# Antibody variants against a bacterial FeoA-like protein

The target is a bacterial protein containing a FeoA-like domain, a fold associated with ferrous iron transport.

Target sequence: MCLLHMKVGEMACIDALNVNSELKKRLNALGFIRDTNICIKNFGLFKSTVQVMINHSFIALRKSEASLIEVHKI

Starting antibody Fv: VH: EVQLVESGGGLVQPGGSLRLSCAASGFTFSYYPMHWVRQAPGKGLEWVGWISGYDGETDYADSVKGRFTISADTSKNTAYLQMNSLRAEDTAVYYCARRDGRLDYWGQGTLVTVSS VL: DIQMTQSPSSLSASVGDRVTITCRASQDIDYSLAWYQQKPGKAPKLLIYSADRLQSGVPSRFSGSGSGTDFTLTISSLQPEDFATYYCQQTYDDPLTFGQGTKVEIK

Modelled complex:
Amino acid sequence: MCLLHMKVGEMACIDALNVNSELKKRLNALGFIRDTNICIKNFGLFKSTVQVMINHSFIALRKSEASLIEVHKI
Amino acid sequence: EVQLVESGGGLVQPGGSLRLSCAASGFTFSYYPMHWVRQAPGKGLEWVGWISGYDGETDYADSVKGRFTISADTSKNTAYLQMNSLRAEDTAVYYCARRDGRLDYWGQGTLVTVSS
Amino acid sequence: DIQMTQSPSSLSASVGDRVTITCRASQDIDYSLAWYQQKPGKAPKLLIYSADRLQSGVPSRFSGSGSGTDFTLTISSLQPEDFATYYCQQTYDDPLTFGQGTKVEIK
Repeated sequence: MCLLHMKVGEMACIDALNVNSELKKRLNALGFIRDTNICIKNFGLFKSTVQVMINHSFIALRKSEASLIEVHKI
Repeated sequence: EVQLVESGGGLVQPGGSLRLSCAASGFTFSYYPMHWVRQAPGKGLEWVGWISGYDGETDYADSVKGRFTISADTSKNTAYLQMNSLRAEDTAVYYCARRDGRLDYWGQGTLVTVSS
Repeated sequence: DIQMTQSPSSLSASVGDRVTITCRASQDIDYSLAWYQQKPGKAPKLLIYSADRLQSGVPSRFSGSGSGTDFTLTISSLQPEDFATYYCQQTYDDPLTFGQGTKVEIK
């Protein structure tokens, strides 16, 4: 499933970034790498943003970015 | 239960037009991109294009750009494929599929035949 | 556009055989690769996503491997219901292209 479809408080593991190489580099730099665990912390208004905890960092992603990150629930 | 049902296929002459529908149920339609994929008789799968259920953004394969338009009516949970200037090579079964990272649910397909 | 090349185009196998199908991408697509099974007259069914993740409800005899440009679908012990055509698809960038397909037939 994509990250956008998870619920607050759920833990996920990253399976793939379904993104071109430029955006992939940006997400990798923020710590979004296959097999990394993440926790869903919050959603912005109308799911405009997804706030996650990854590698002890609090990161906010745009809806469009979150939709490109494939995960599974753990 | 997630379901996708295509309709609107049939026989059409070259240069003609046809509109396909993909009726969706069992999920929040606006959260998922909807894709169209076609398969010519005896051939492989060919991606046609997609529409965002959220903002209506679209993209198309080069083979159909300028001739095909994908739209959606979120109030009816339905995506559409408007096909114009049809050619013999557009003859195929047309599938709609939901994307959740991958194409996880597909409809049964609807046959479009473009022939004189 | 990212081209996906499957090999072989077809193969003959017996029940119980180990079957291996390969898929090569024209550029690095990381893990963004899915495998589908299609039987005649039916829609494709998702088997594997993200190169090696098994879709829910798919038998464990199906497995995927690879990353970057070279990917493999393996059926560890072929069953009668596995005679079908198999497609890879890259999920990396638009247009979301498929391989040409591999038909698995009864020997």

The site spans strand residues such as D15 and E70, loop residues such as N18 and R34, and helical residues such as H5, K24 and K63. Numbering runs sequentially along each chain, rather than by an antibody convention.

All structures here are computed, so every effect on binding is a prediction, not a measurement. Each variant is built from and compared with the current lead, initially the starting antibody, and replaces it only by improving on it.

## Variant 1

Problem: In the light chain, Y31 (CDR-L1) rests against target R34, while S50 (CDR-L2) touches D15 and hydrogen-bonds to E70 and the R34 backbone. What does Y31P + S50H do?

Solution: The variant is predicted to bind far worse, with no reliable pose. Proline removes an aromatic surface suited to arginine, and histidine may crowd serine's space. Either could be responsible.

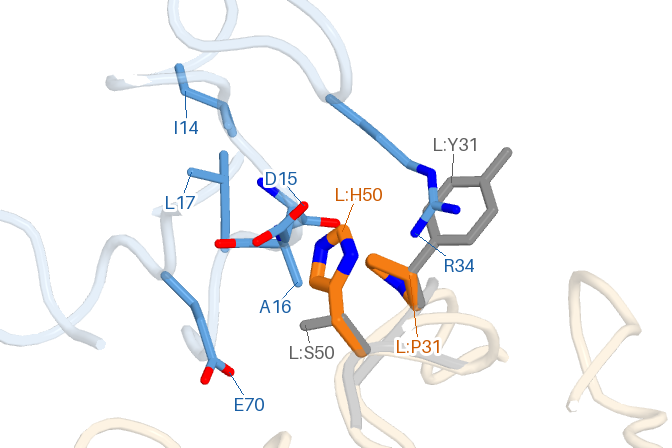
Light-chain Y31P + S50H overlaid on the lead's pose near target D15, R34 and E70, with old side chains gray, new ones orange and target residues blue. These views use one predicted model apiece and draw its polar contacts as dashes; a bond that most other predictions lack is treated as absent in the text.

## Variant 2

Problem: Heavy-chain Y54 (CDR-H2) lies against target K63, and light-chain T91 (CDR-L3) hydrogen-bonds to N18. How does Y54I + T91V fare?

Solution: Predicted binding is about the same. I54 still touches K63, and V91, shaped like threonine but lacking its hydroxyl, rests on N18. Neither the ring nor that hydrogen bond appears essential.

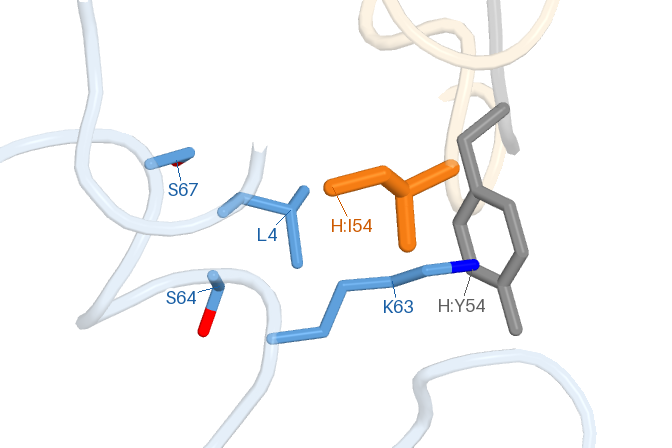
Heavy-chain Y54I beside target K63 and S67.

## Variant 3

Problem: Light-chain framework residue Y49 contacts target E70, and light-chain T91 bonds to N18. What follows from Y49N + T91D?

Solution: The modelled interface deteriorates sharply, and placement becomes uncertain. Asparagine offers less packing surface, while aspartate may bring a charge that is costly to bury.

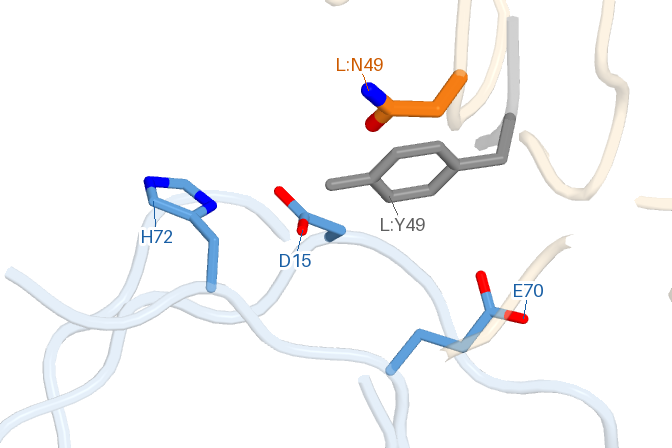
Light-chain Y49N near target D15 and E70.

## Variant 4

Problem: Light-chain Y31 leans on target R34. Light-chain R53 (CDR-L2) forms salt bridges with D15 and D35, but also sits near the like-charged R34. What is expected of Y31Q + R53V?

Solution: This is expected to be a much weaker binder, without a dependable pose. Valine cannot make salt bridges, a loss that may outweigh any relief from repulsion. Removing the tyrosine could also contribute.

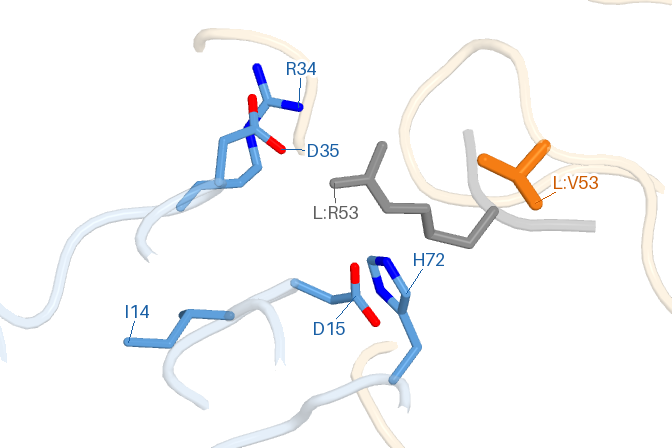
Light-chain R53V near target D15, R34 and D35.

## Variant 5

Problem: Heavy-chain Y31 (CDR-H1) makes a backbone hydrogen bond to target H5, and light-chain S50 sits by D15 and E70. What does Y31M + S50D do?

Solution: The pair is predicted to diminish binding greatly, leaving the pose unresolved. Methionine could in principle keep a backbone bond, so suspicion falls on placing aspartate beside acidic target residues.

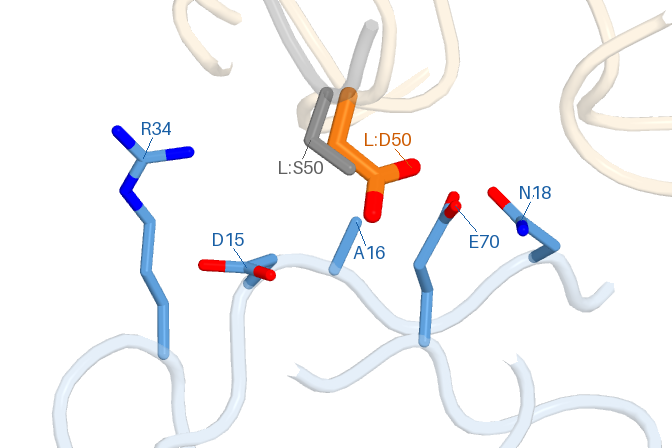
Light-chain S50D overlaid on the lead's pose near target D15, R34 and E70.

## Variant 6

Problem: Light-chain D30 (CDR-L1) forms a salt bridge with target K24, and light-chain S50 contacts D15, R34 and E70. How does D30A + S50N compare?

Solution: The modelled interaction gets much weaker, and no trustworthy arrangement emerges. Alanine cannot pair with lysine, and asparagine, though neutral, may be too large for position 50.

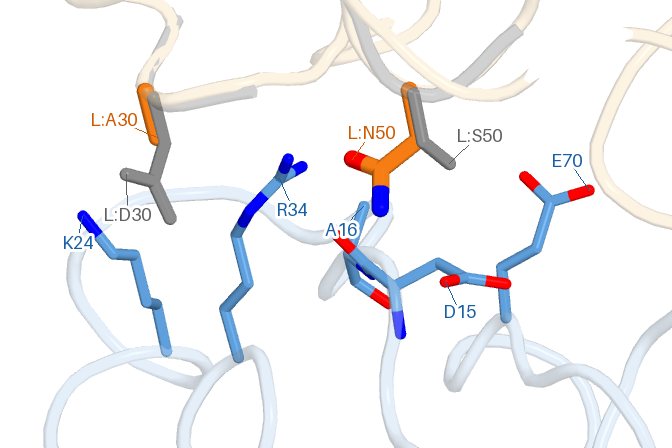
Light-chain D30A + S50N overlaid on the lead's pose near target K24, D15 and E70.

## Variant 7

Problem: Light-chain Q55 (CDR-L2) has no consistent target contact, while light-chain T91 hydrogen-bonds to N18. What comes of Q55E + T91Q?

Solution: The variant is predicted to bind better and becomes the current lead. E55 makes no steady contact and Q91 only grazes N18. However, heavy-chain R102 gains a backbone hydrogen bond to E70, and light-chain S32 now packs against N18. The benefit may be indirect, through how the loops settle.

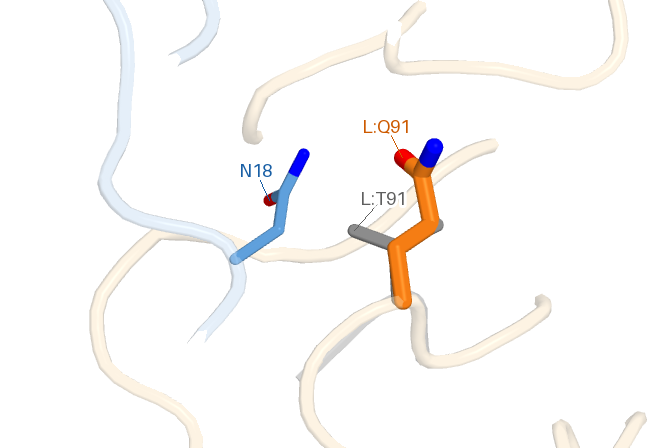
Light-chain T91Q beside target N18.

## Variant 8

Problem: Heavy-chain P33 (CDR-H1) makes no steady target contact. Light-chain Y92 (CDR-L3) covers V19 and N20 and hydrogen-bonds to the S21 backbone. What does P33M + Y92V do?

Solution: The modelled interaction gets much stronger, and both changes join the current lead. V92 trades tyrosine's contacts for a backbone-to-backbone hydrogen bond with N20, perhaps because a smaller side chain lets the loops approach. M33 has no lasting contact, yet could reshape its own loop, so the credit cannot be assigned.

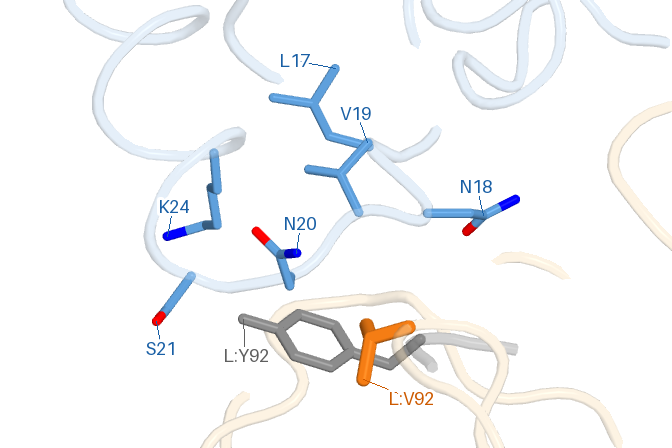
Light-chain Y92V near target V19, N20 and S21.

## Variant 9

Problem: Heavy-chain Y32 (CDR-H1) lies against target H5, and light-chain R53 bridges D15 and D35. How does Y32S + R53T fare?

Solution: Much weaker binding is expected, and the pose is unreliable. Both replacements are short and uncharged, probably sacrificing ring packing at one site and salt bridges at the other.

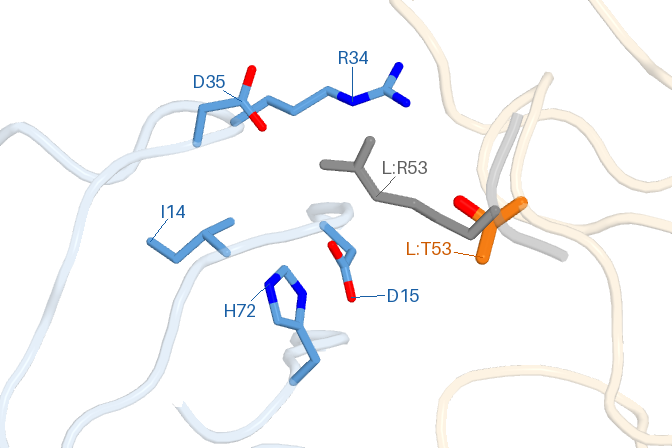
Light-chain R53T near target D15, R34 and D35.

## Variant 10

Problem: Heavy-chain G101 (CDR-H3) makes a backbone hydrogen bond to target N18. Light-chain S50 touches D15 and bonds to the R34 backbone. What follows from G101S + S50R?

Solution: The modelled interface deteriorates severely, with no settled pose. Arginine might complement the nearby acids, but its bulk and the target's own R34 could oppose it. Serine may also constrain a turn suited to glycine.

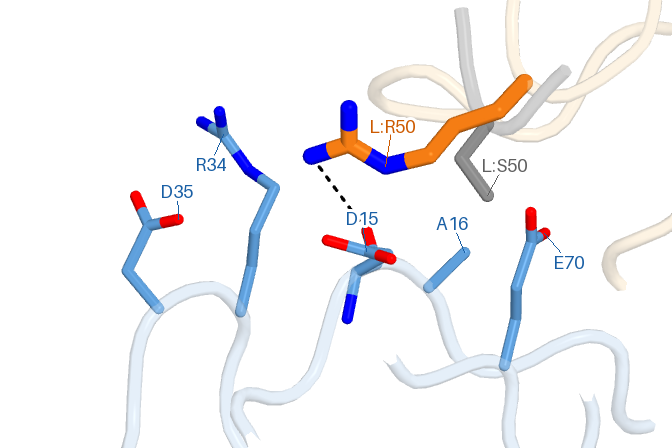
Light-chain S50R near target D15, R34 and E70.

## Variant 11

Problem: With heavy-chain G101 bonded to target N18 and light-chain R53 paired with D15 and D35, what does G101T + R53N do?

Solution: It is predicted to bind far worse. T101 keeps the N18 bond, touches C2, L68 and E70, and hydrogen-bonds to E70, while light-chain Q91 settles against N18. But N53 offers only a hydrogen bond to D15, and heavy-chain R102 loses its backbone bond to E70. The added contacts apparently cannot compensate.

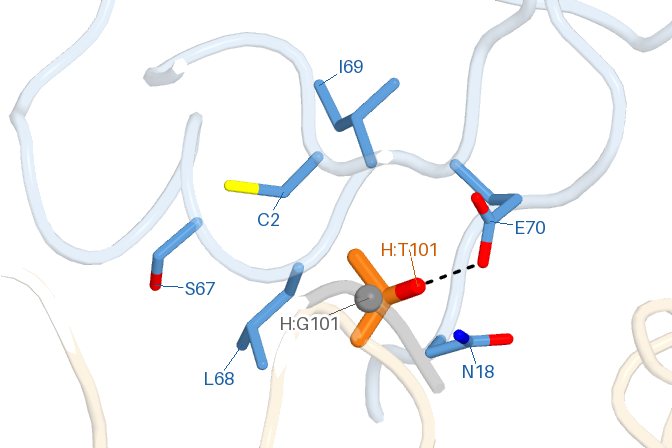
Heavy-chain G101T near target C2, N18, L68 and E70.

## Variant 12

Problem: Heavy-chain G101 bonds to target N18, which light-chain Q91 merely brushes. What is expected of G101A + Q91R?

Solution: The changes are predicted to diminish binding sharply. A101 keeps the N18 bond and touches C2 and E70, while R91 rests on N18. Heavy-chain R102 again loses its backbone bond to E70, suggesting that even a methyl group disturbs CDR-H3. The new charge at 91 may also cost something.

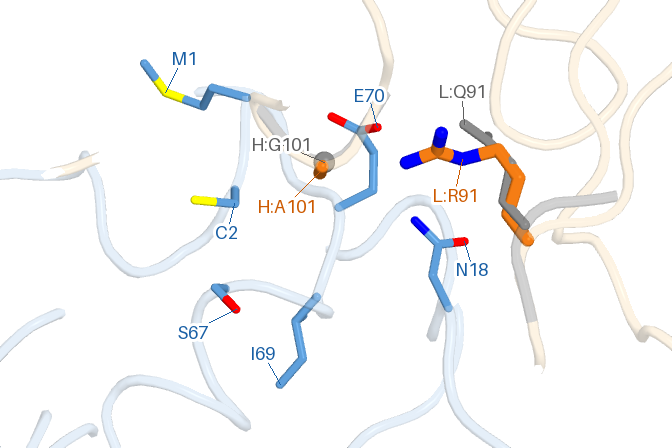
Heavy-chain G101A + light-chain Q91R near target C2, N18 and E70.

## Variant 13

Problem: Heavy-chain G101 meets target N18 through its backbone, and light-chain R53 reaches D15 and D35. How does G101V + R53P compare?

Solution: The modelled interaction gets far weaker, and no pose is convincing. Branched valine may crowd CDR-H3, while proline removes the positive charge and restricts the CDR-L2 backbone.

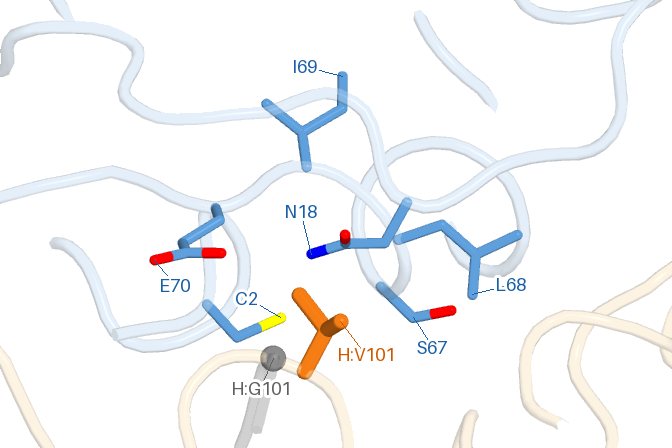
Heavy-chain G101V near target C2, N18 and E70.

## Variant 14

Problem: Light-chain Y31 contacts target R34. Its neighbour S32 packs against N18 and hydrogen-bonds to both N18 and the L17 backbone. What does Y31Q + S32T do?

Solution: The result is expected to be a far weaker binder. Q31 still touches R34 and T32 still touches N18, but serine's hydrogen bonds are gone. Threonine's extra methyl may misalign the hydroxyl, and glutamine may be a poor substitute for the ring.

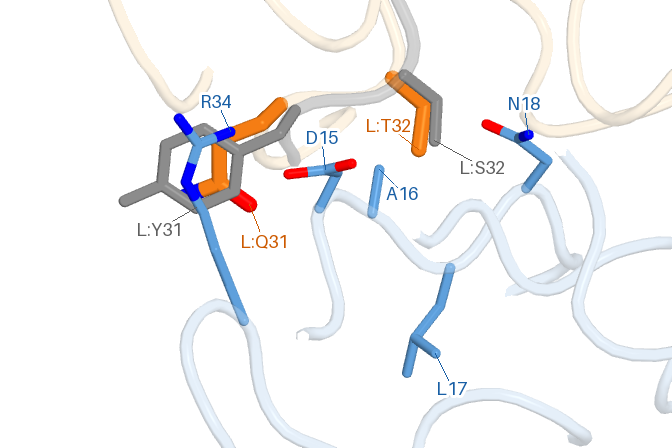
Light-chain Y31Q + S32T near target L17, N18 and R34.

## Variant 15

Problem: Heavy-chain Y31 and G101 make backbone hydrogen bonds to target H5 and N18, respectively. What comes of Y31H + G101D?

Solution: The modelled interface deteriorates greatly, and its geometry is uncertain. Aspartate would add both bulk and negative charge near target E70, a plausible cause, although histidine's effect is not isolated.

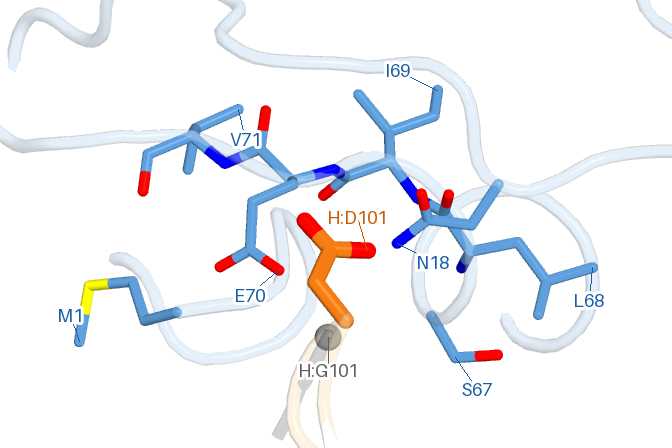
Heavy-chain G101D overlaid on the lead's pose near target N18 and E70.

## Variant 16

Problem: Neither light-chain D94 nor P95, both in CDR-L3, touches the target consistently. What does D94T + P95R do?

Solution: The pair is predicted to boost binding and is carried into the current lead. Neither new residue makes a steady contact, but neighbouring D93 gains a backbone-to-backbone hydrogen bond with target N18. Replacing proline may free the loop to adjust, though D94T could matter too.

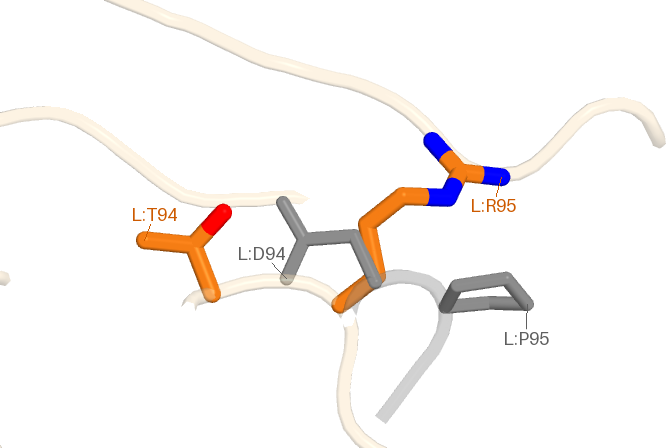
Light-chain D94T + P95R, with the earlier binder overlaid on the variant's pose and no target residue close enough to draw.

## Variant 17

Problem: Heavy-chain Y54 touches target K63 and now hydrogen-bonds to S67. Light-chain S50 contacts D15 and the R34 backbone. How does Y54Q + S50G fare?

Solution: The modelled interaction is essentially unchanged, so the current lead stays. Q54 only skims L4 and K63. G50 keeps its backbone bond to R34, and light-chain Y49 picks up contact with D15. Position 50 seems to need smallness more than a hydroxyl.

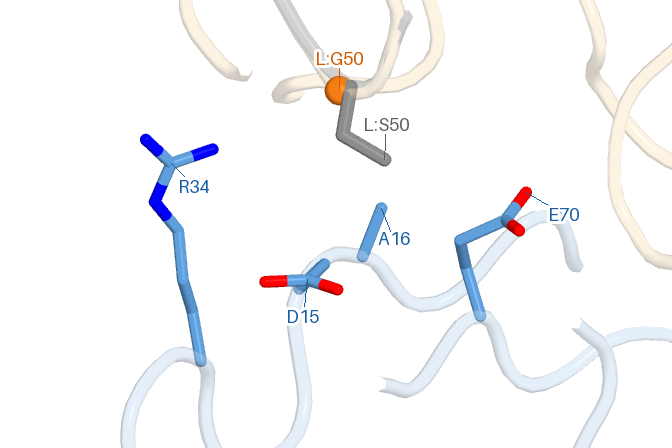
Light-chain S50G near target D15, R34 and E70.

## Variant 18

Problem: Heavy-chain G101 bonds to target N18, while adjacent R102 holds E70 through a salt bridge and a backbone hydrogen bond. What follows from G101A + R102Y?

Solution: The variant is predicted to bind worse. A101 keeps the N18 bond and touches C2 and E70, and heavy-chain D100 gains packing against H5. Y102 merely rests on E70, so the lost polar interactions probably outweigh the added packing.

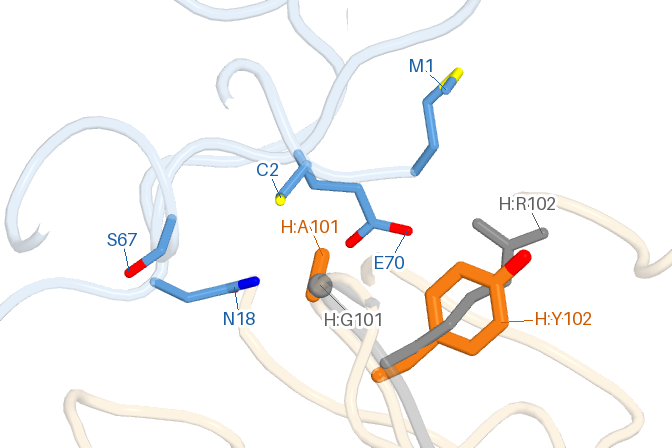
Heavy-chain G101A + R102Y near target C2, N18 and E70.

## What this target wants from a binder

The best design is variant 16, carrying heavy-chain P33M and light-chain Q55E + T91Q + Y92V + D94T + P95R. Its modelled interface is confident, and it is predicted to bind far better than the start.

Final design: VH: EVQLVESGGGLVQPGGSLRLSCAASGFTFSYYMMHWVRQAPGKGLEWVGWISGYDGETDYADSVKGRFTISADTSKNTAYLQMNSLRAEDTAVYYCARRDGRLDYWGQGTLVTVSS VL: DIQMTQSPSSLSASVGDRVTITCRASQDIDYSLAWYQQKPGKAPKLLIYSADRLESGVPSRFSGSGSGTDFTLTISSLQPEDFATYYCQQQVDTRLTFGQGTKVEIK

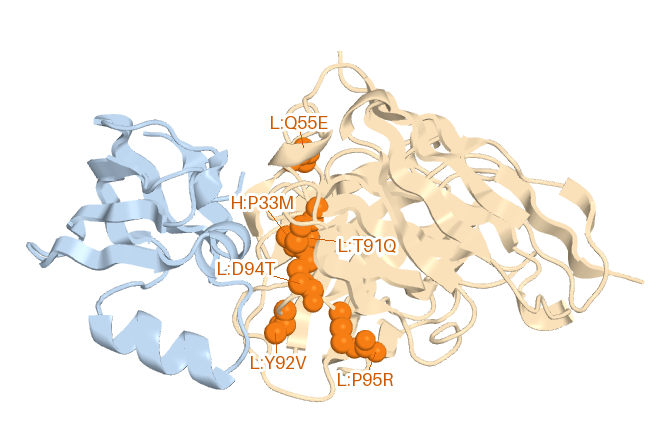
The final complex, with the target pale blue, the binder pale orange and side chains that differ from the start as orange spheres.

Because changes came in pairs, individual preferences remain inferences. The predictions favor complementary charges: light-chain R53 for target D15 and D35, light-chain D30 for K24, light-chain D52 for R34, and heavy-chain R102 for E70. They also favor keeping aromatic packing from heavy-chain Y32 on H5 and from light-chain Y31 and Y49 on R34 and E70. Heavy-chain D100, never varied, bonds to H5 and the C2 backbone.

Close approaches appear to need small residues: glycine at heavy-chain 101 and serine at light-chain 32, both bonding to target N18, and serine or glycine at light-chain 50. Heavy-chain 54 is more permissive.

The predicted gains come from changes that make no steady target contact in the final model, mostly in CDR-L3, where D93 now meets the N18 backbone. The predictions thus favor tuning the loops around the polar core, while avoiding lost salt bridges, bulk at the tight positions and charge at light-chain 91.